The binder covers a patch of helix and loop on its target, a reprolysin-like metallopeptidase of family M12B. The patch mixes aromatic and aliphatic side chains with positively charged lysine and arginine.

Target sequence: MITKYDPKIYPLKLYVAVGDDQWGKIYRKFTQHNHDPIDIYKDEIKGCDGMTILVREKSTNNLGVLIWLSNDGIGVKTIAHESAHFVCNVFDYCDIAMGYQNGQDEHFAYLLGWCVECVMDSVTKYLKNNNYED

Starting binder, 84 residues: GKFTVKLYKKGSKESYEAAVELYKLVDDYDNETILDAIYGLSFEYGSPPMIFDEDGNPAVDADQFTADDLKDVIAQLIEIYENQ

This is the structural model for those sequences.
Amino acid sequence: MITKYDPKIYPLKLYVAVGDDQWGKIYRKFTQHNHDPIDIYKDEIKGCDGMTILVREKSTNNLGVLIWLSNDGIGVKTIAHESAHFVCNVFDYCDIAMGYQNGQDEHFAYLLGWCVECVMDSVTKYLKNNNYED
Amino acid sequence: GKFTVKLYKKGSKESYEAAVELYKLVDDYDNETILDAIYGLSFEYGSPPMIFDEDGNPAVDADQFTADDLKDVIAQLIEIYENQ
């Protein structure tokens, strides 16, 4: 399952893919930013809990950031880690500066919180779809 | 056919064998499942195909394919593997 989220005020979409079995769907729906096929394969992600990559959606030509979580990578540590990479990708693309003091990190903190909520929404949907019973 | 397959990397023997088996399964699953499996050959074996419509646009939506279209796509991929 791959879910699309729009941060609205930023020009990059967020895509969240949860599960080890999503890579066929990832290759179908996305290319690299330069329209080349995604070139990340099983051997490269073996043992990875998650991944954050810049992608282009084939159907819309929209640029965005894909967060993928493995089945073993569902957890607060990985979600926070990948969400920070999402925000850094957005800020790098937009040439947005930040700092550490006097509220200079607030835009980072807000976008990070939004991203974590989106990833948690996708994880919740994934867990419901794969766990009818507790 | 209505669709053109392009392969960006050489396929492996395993890619070829998996495509042959997938061809036999087209009528057993829905089109989205088969289409995702065609692309999933890349994950397992490092050979990502791309599928284009008659206008040269990426053919992403499963609803634009019939089962016969998917058989044709897989047959094209098999032929590419045989000639590489």

The binder's second helix lies along the target's W23, G24, K25, Y27 and R28 and reaches Y41, K42 and I45. Binder loops and a strand meet the target's P37 and K58.

All structures here are computed, and every binding verdict is a prediction drawn from a modelled interface, not a measurement. Each mutant is built on and compared with the current lead, initially the starting binder.

## Mutant 1

Are D36L+S42T bad news for predicted binding?

Result: Yes, it suffers badly.

The binder's D36 forms salt bridges with the target's K25 and R28, while S42 rests against target Y27. Leucine removes the charge and threonine adds a branch. The mutant cannot be placed reliably, and either replacement could be responsible.

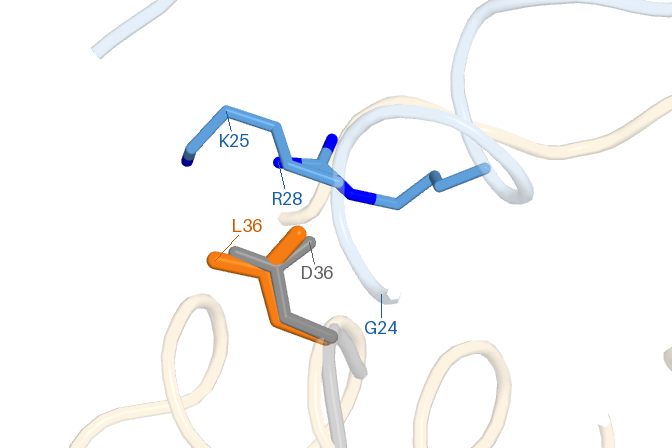
D36L laid onto the earlier pose near G24, K25 and R28, with the old side chain gray, the new one orange and target residues blue. Dashes in these pictures mark polar contacts in a single prediction; a bond that most other predictions lack is treated as absent in the text.

## Mutant 2

Is the modelled binder improved by D36Y+E44V?

Result: It appears not; predicted binding worsens sharply.

No dependable pose emerges. Along with D36, this mutant gives up E44, which pairs with the target's K42. Stripping acids from a positively charged surface probably costs attraction.

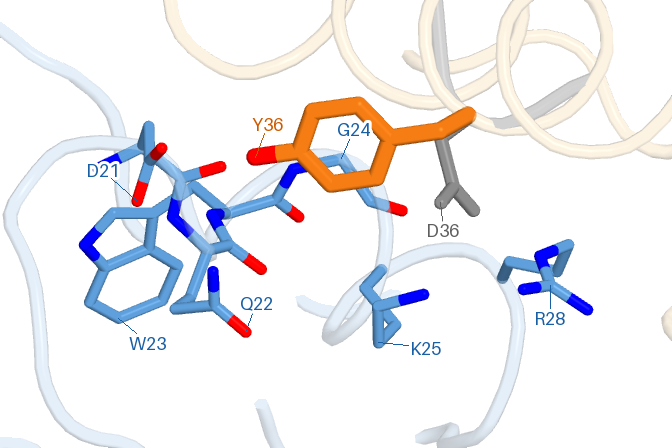
D36Y laid onto the earlier pose, near target W23, G24, K25 and R28.

## Mutant 3

What does E17D do to predicted affinity?

Result: Nothing meaningful.

Position 17, in the binder's first helix, makes no lasting target contact with either acid. The current lead stays.

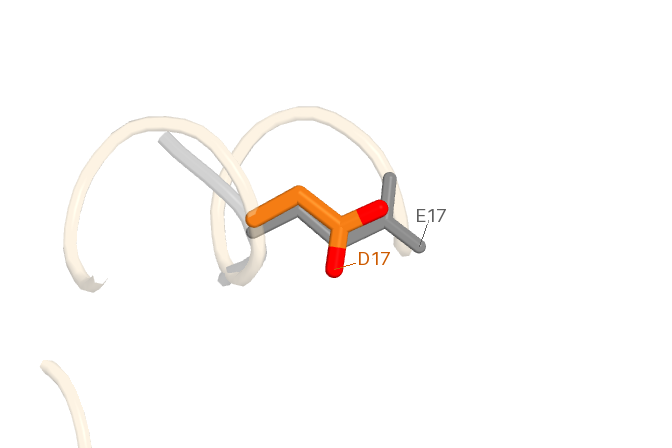
E17D, with no target residue close enough to draw.

## Mutant 4

What is the predicted effect of D36W+P48I on binding?

Result: Negative, and strongly so.

Tryptophan cannot reproduce D36's salt bridges, and isoleucine displaces a rigid loop proline that lies against the target's P37 and Y41. The docking becomes uncertain, with no way to divide the blame.

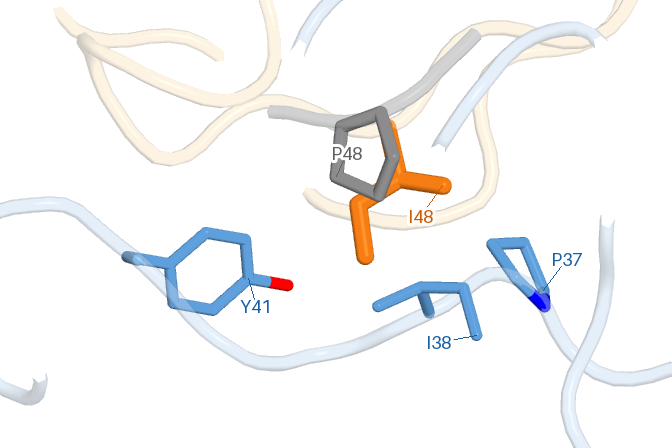
P48I laid onto the earlier pose, beside target P37, I38 and Y41.

## Mutant 5

Might S42A be expected to bind more poorly?

Result: No; it should bind better.

Alanine touches the target's Y27 just as serine did, so the contacts don't explain the gain. Alanine's preference for helices may help in this setting. S42A becomes the current lead.

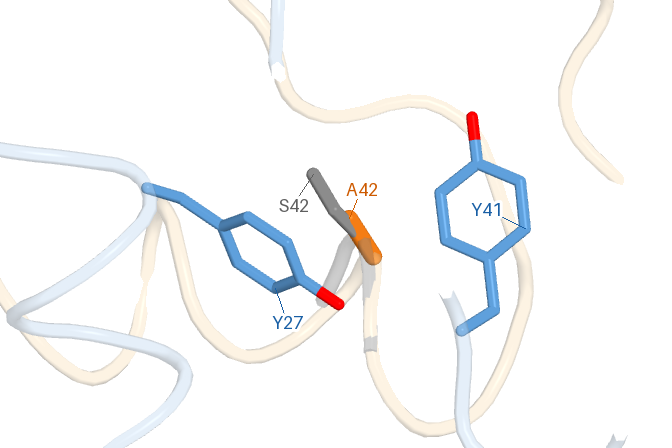
S42A beside target Y27 and Y41.

## Mutant 6

Does L35R spell trouble for predicted binding?

Result: Yes, serious trouble.

L35, on the binder's second helix, lies against the target's R28. Arginine would put like charges side by side in place of that nonpolar contact, a likely reason the model finds no convincing pose.

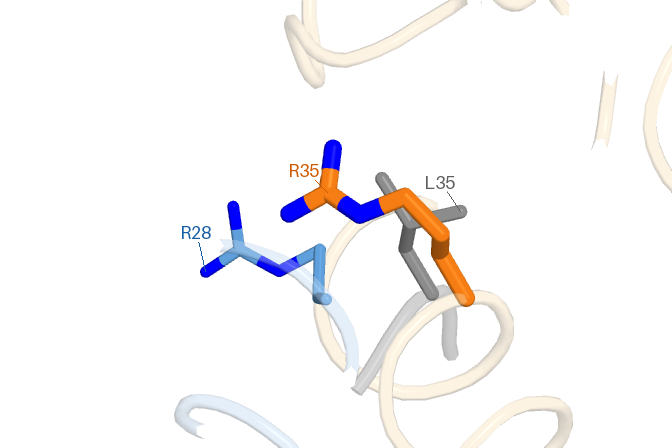
L35R beside target R28.

## Mutant 7

Do Y39W+F43L improve the modelled binder?

Result: It appears not; predicted binding falls steeply.

The binder's Y39 covers target G24, Y27 and R28, while F43 nestles among W23, Y27, Y41, K42 and I45. Enlarging one ring and removing the other plausibly spoils a close fit, though no trustworthy pose shows how.

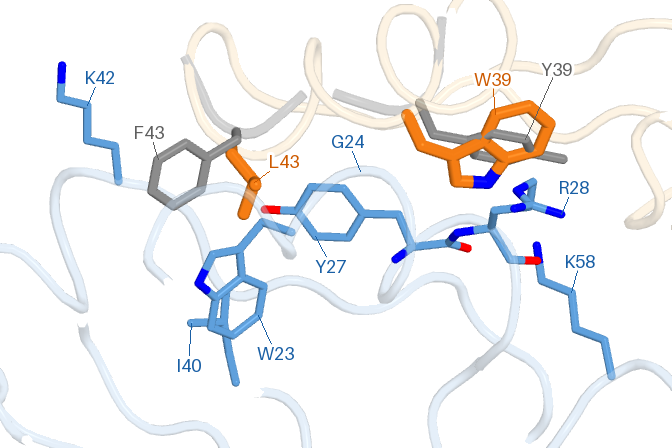
Y39W+F43L laid onto the earlier pose, near target W23, G24, Y27, R28 and K42.

## Mutant 8

What do Y8H+V60S do to predicted affinity?

Result: They lower it greatly.

Both sit in binder loops. H8 loses tyrosine's contact with target P37. S60 keeps the backbone hydrogen bond to target R28 and adds another, but lets go of K29 and K58. The binder's M50 and P58 also slip off K58, and M50 leaves target T31. The extra hydrogen bond apparently cannot repay the lost packing.

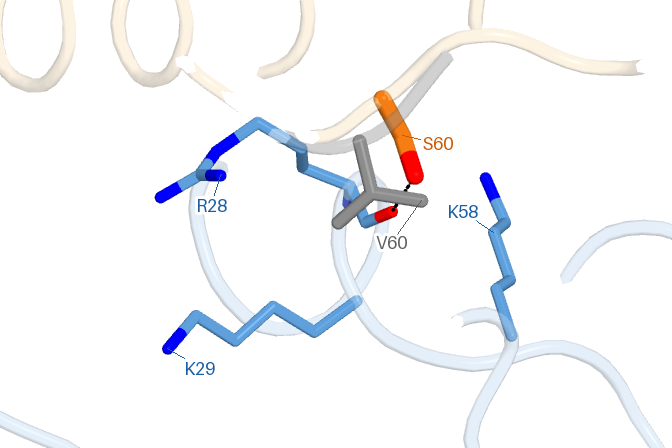
V60S near target R28, K29 and K58.

## Mutant 9

What is the predicted effect of S47V on binding?

Result: Neutral.

The loop serine only grazes the target's Y41, whereas valine sits firmly against it. That added contact brings no clear benefit, and the current lead stays.

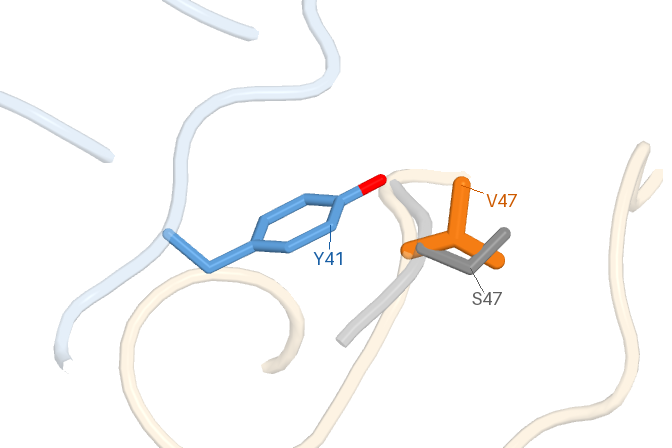
S47V beside target Y41.

## Mutant 10

Should we expect poorer binding from Y8E+G40N?

Result: Yes, much poorer binding is expected.

E8 still touches target P37, but offers a charge in place of a ring. N40, on the second helix, brushes target W23 and G24, where glycine only skimmed G24. The binder's V60 also loses its packing against R28. Crowding at position 40 is possible, but untested alone.

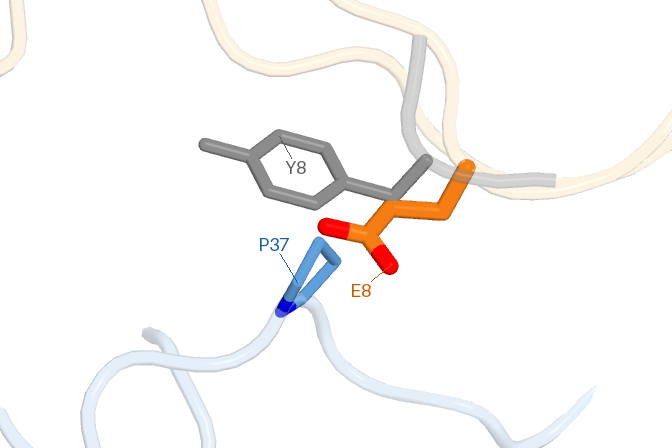
Y8E beside target P37.

## Mutant 11

Are Y8F+D36M bad news for predicted binding?

Result: Yes, it drops heavily.

Phenylalanine keeps the ring that meets target P37, while methionine forfeits the salt bridges to K25 and R28. No reliable pose is found. Every D36 replacement so far has ended this way, which implicates the lost charge, although each came with a second change.

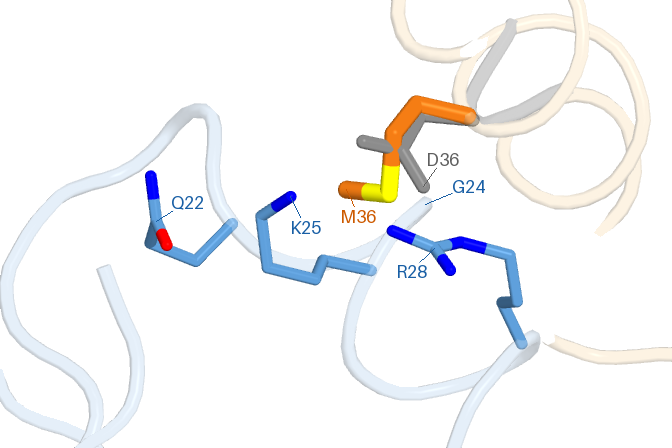
D36M laid onto the earlier pose, near target G24, K25 and R28.

## Mutant 12

Is the modelled binder improved by M50E+F52Y?

Result: It appears so; predicted binding rises.

On the binder's second strand, M50 lay against target T31, P37 and K58. E50 gives up T31, keeps P37 and forms a salt bridge with K58. Y52, like F52, has no persistent target contact. Elsewhere, binder D36 gains target G24 and A42 gains Y41, while F43 loses Y41 and V60 loses K29.

The new charge pair is an appealing explanation, but neither replacement is tested separately. Both join the current lead.

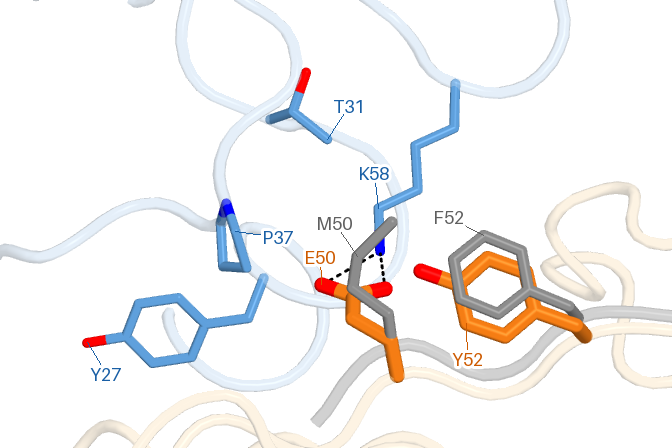
M50E+F52Y with target Y27, T31, P37 and K58.

## Mutant 13

What do A42S+A75S do to predicted affinity?

Result: They lower it substantially.

Restoring serine at 42 keeps the contact with target Y27 but drops Y41, and binder D36 comes off target G24. Position 75, in the third helix, has no steady target contact either way, so any effect there is presumably indirect.

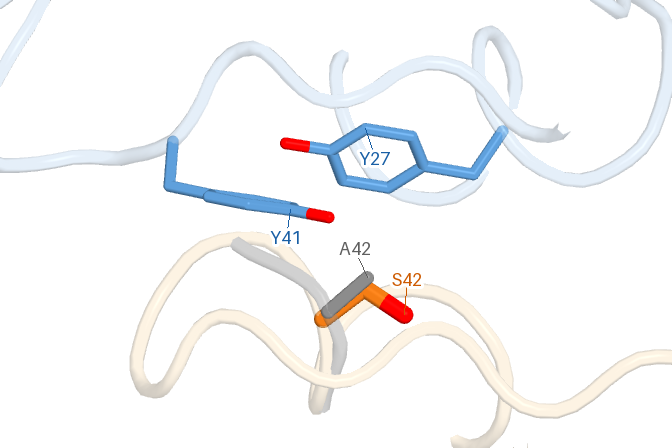
A42S beside target Y27 and Y41.

## Mutant 14

How are K13E+A42S predicted to affect binding?

Result: Negatively, by a wide margin.

The charge reversal is in the first helix and makes no stable target contact. S42 leaves target Y27 and hardly reaches Y41, and binder D36 again loses G24, suggesting a less well seated second helix.

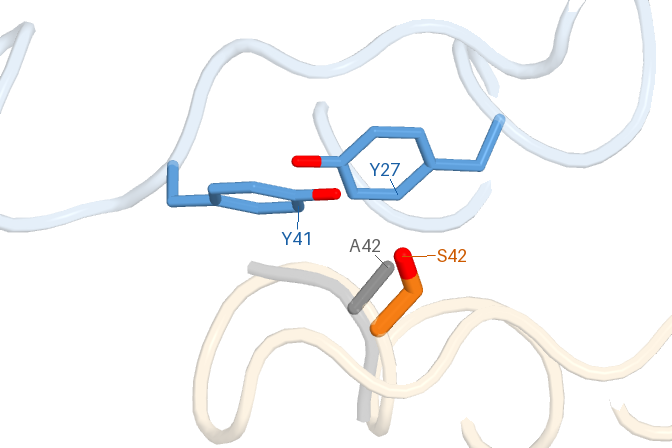
A42S with target Y27 and Y41.

## Mutant 15

Might E17D+A42S be expected to bind more poorly?

Result: Yes, far more poorly.

D17 stays clear of the target, and S42 only brushes Y27 and Y41. Binder F43 regains Y41, but D36 loses G24. Since E17D was neutral in the starting binder, suspicion falls on serine in this background.

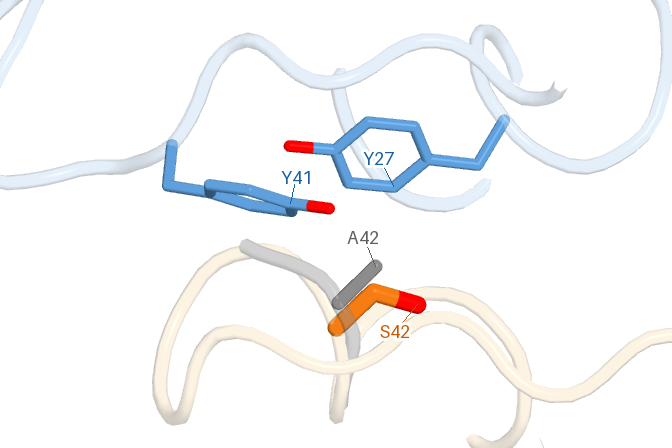
A42S near target Y27 and Y41.

## Mutant 16

Are A42S+P49I bad news for predicted binding?

Result: No, good news: it rises.

S42 holds target Y27, though not Y41. Position 49, on the second strand, has no steady target contact as proline or isoleucine. Yet binder F43 gains target I40 and Y41, and this time D36 keeps G24.

Replacing proline may let the backbone settle and seat F43 better, but P49I is never tested alone. Serine's effect at 42 seems to depend on its company. Both replacements are carried forward.

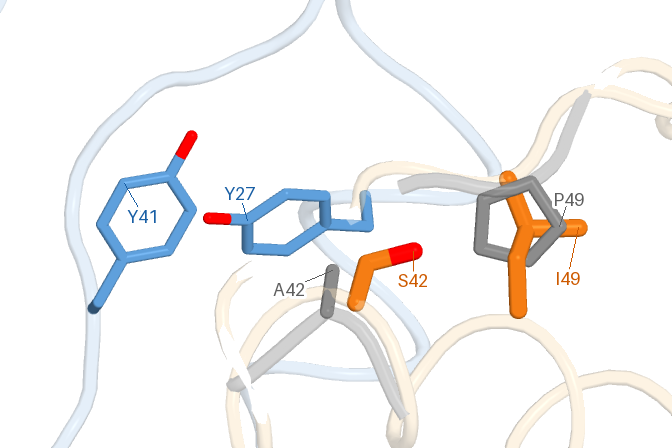
A42S+P49I with target Y27 and Y41.

## What this target wants

Mutant 16 is the best design overall, predicted to bind far better than the start, with a confidently modelled interface. With position 42 back to serine, its net changes are P49I+M50E+F52Y.

Final binder: GKFTVKLYKKGSKESYEAAVELYKLVDDYDNETILDAIYGLSFEYGSPIEIYDEDGNPAVDADQFTADDLKDVIAQLIEIYENQ

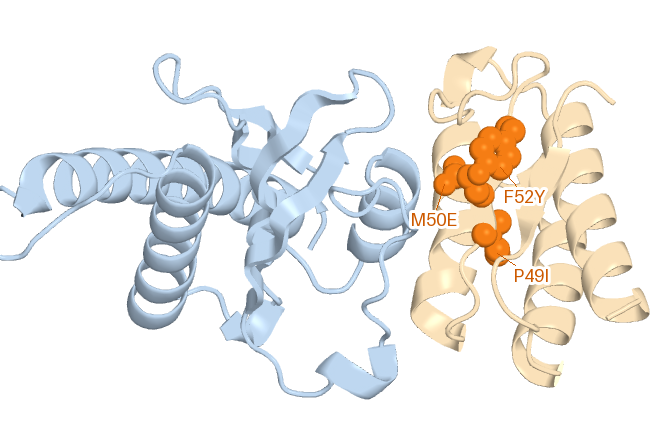
The final complex, with the target pale blue, the binder pale orange and side chains that differ from the start as orange spheres.

The predictions favor acids facing the target's positive charges: binder E32 and D36 toward K25 and R28, E44 toward K42, and E50 toward K58. Between them, they favor keeping aromatic Y39 and F43 on the surface around target Y27, with nonpolar L35 against R28.

At the edges, the favored designs keep binder Y8 and P48 on target P37, and P58 and V60 on K58. Position 42 is small, with alanine or serine suiting different backgrounds, and isoleucine at 49 accompanies the best result without a steady contact of its own.

The predictions argue against a positive charge at 35 and, on the evidence of paired replacements, against uncharged substitutes for D36, resized rings at 39 and 43, or trading loop packing for polar groups.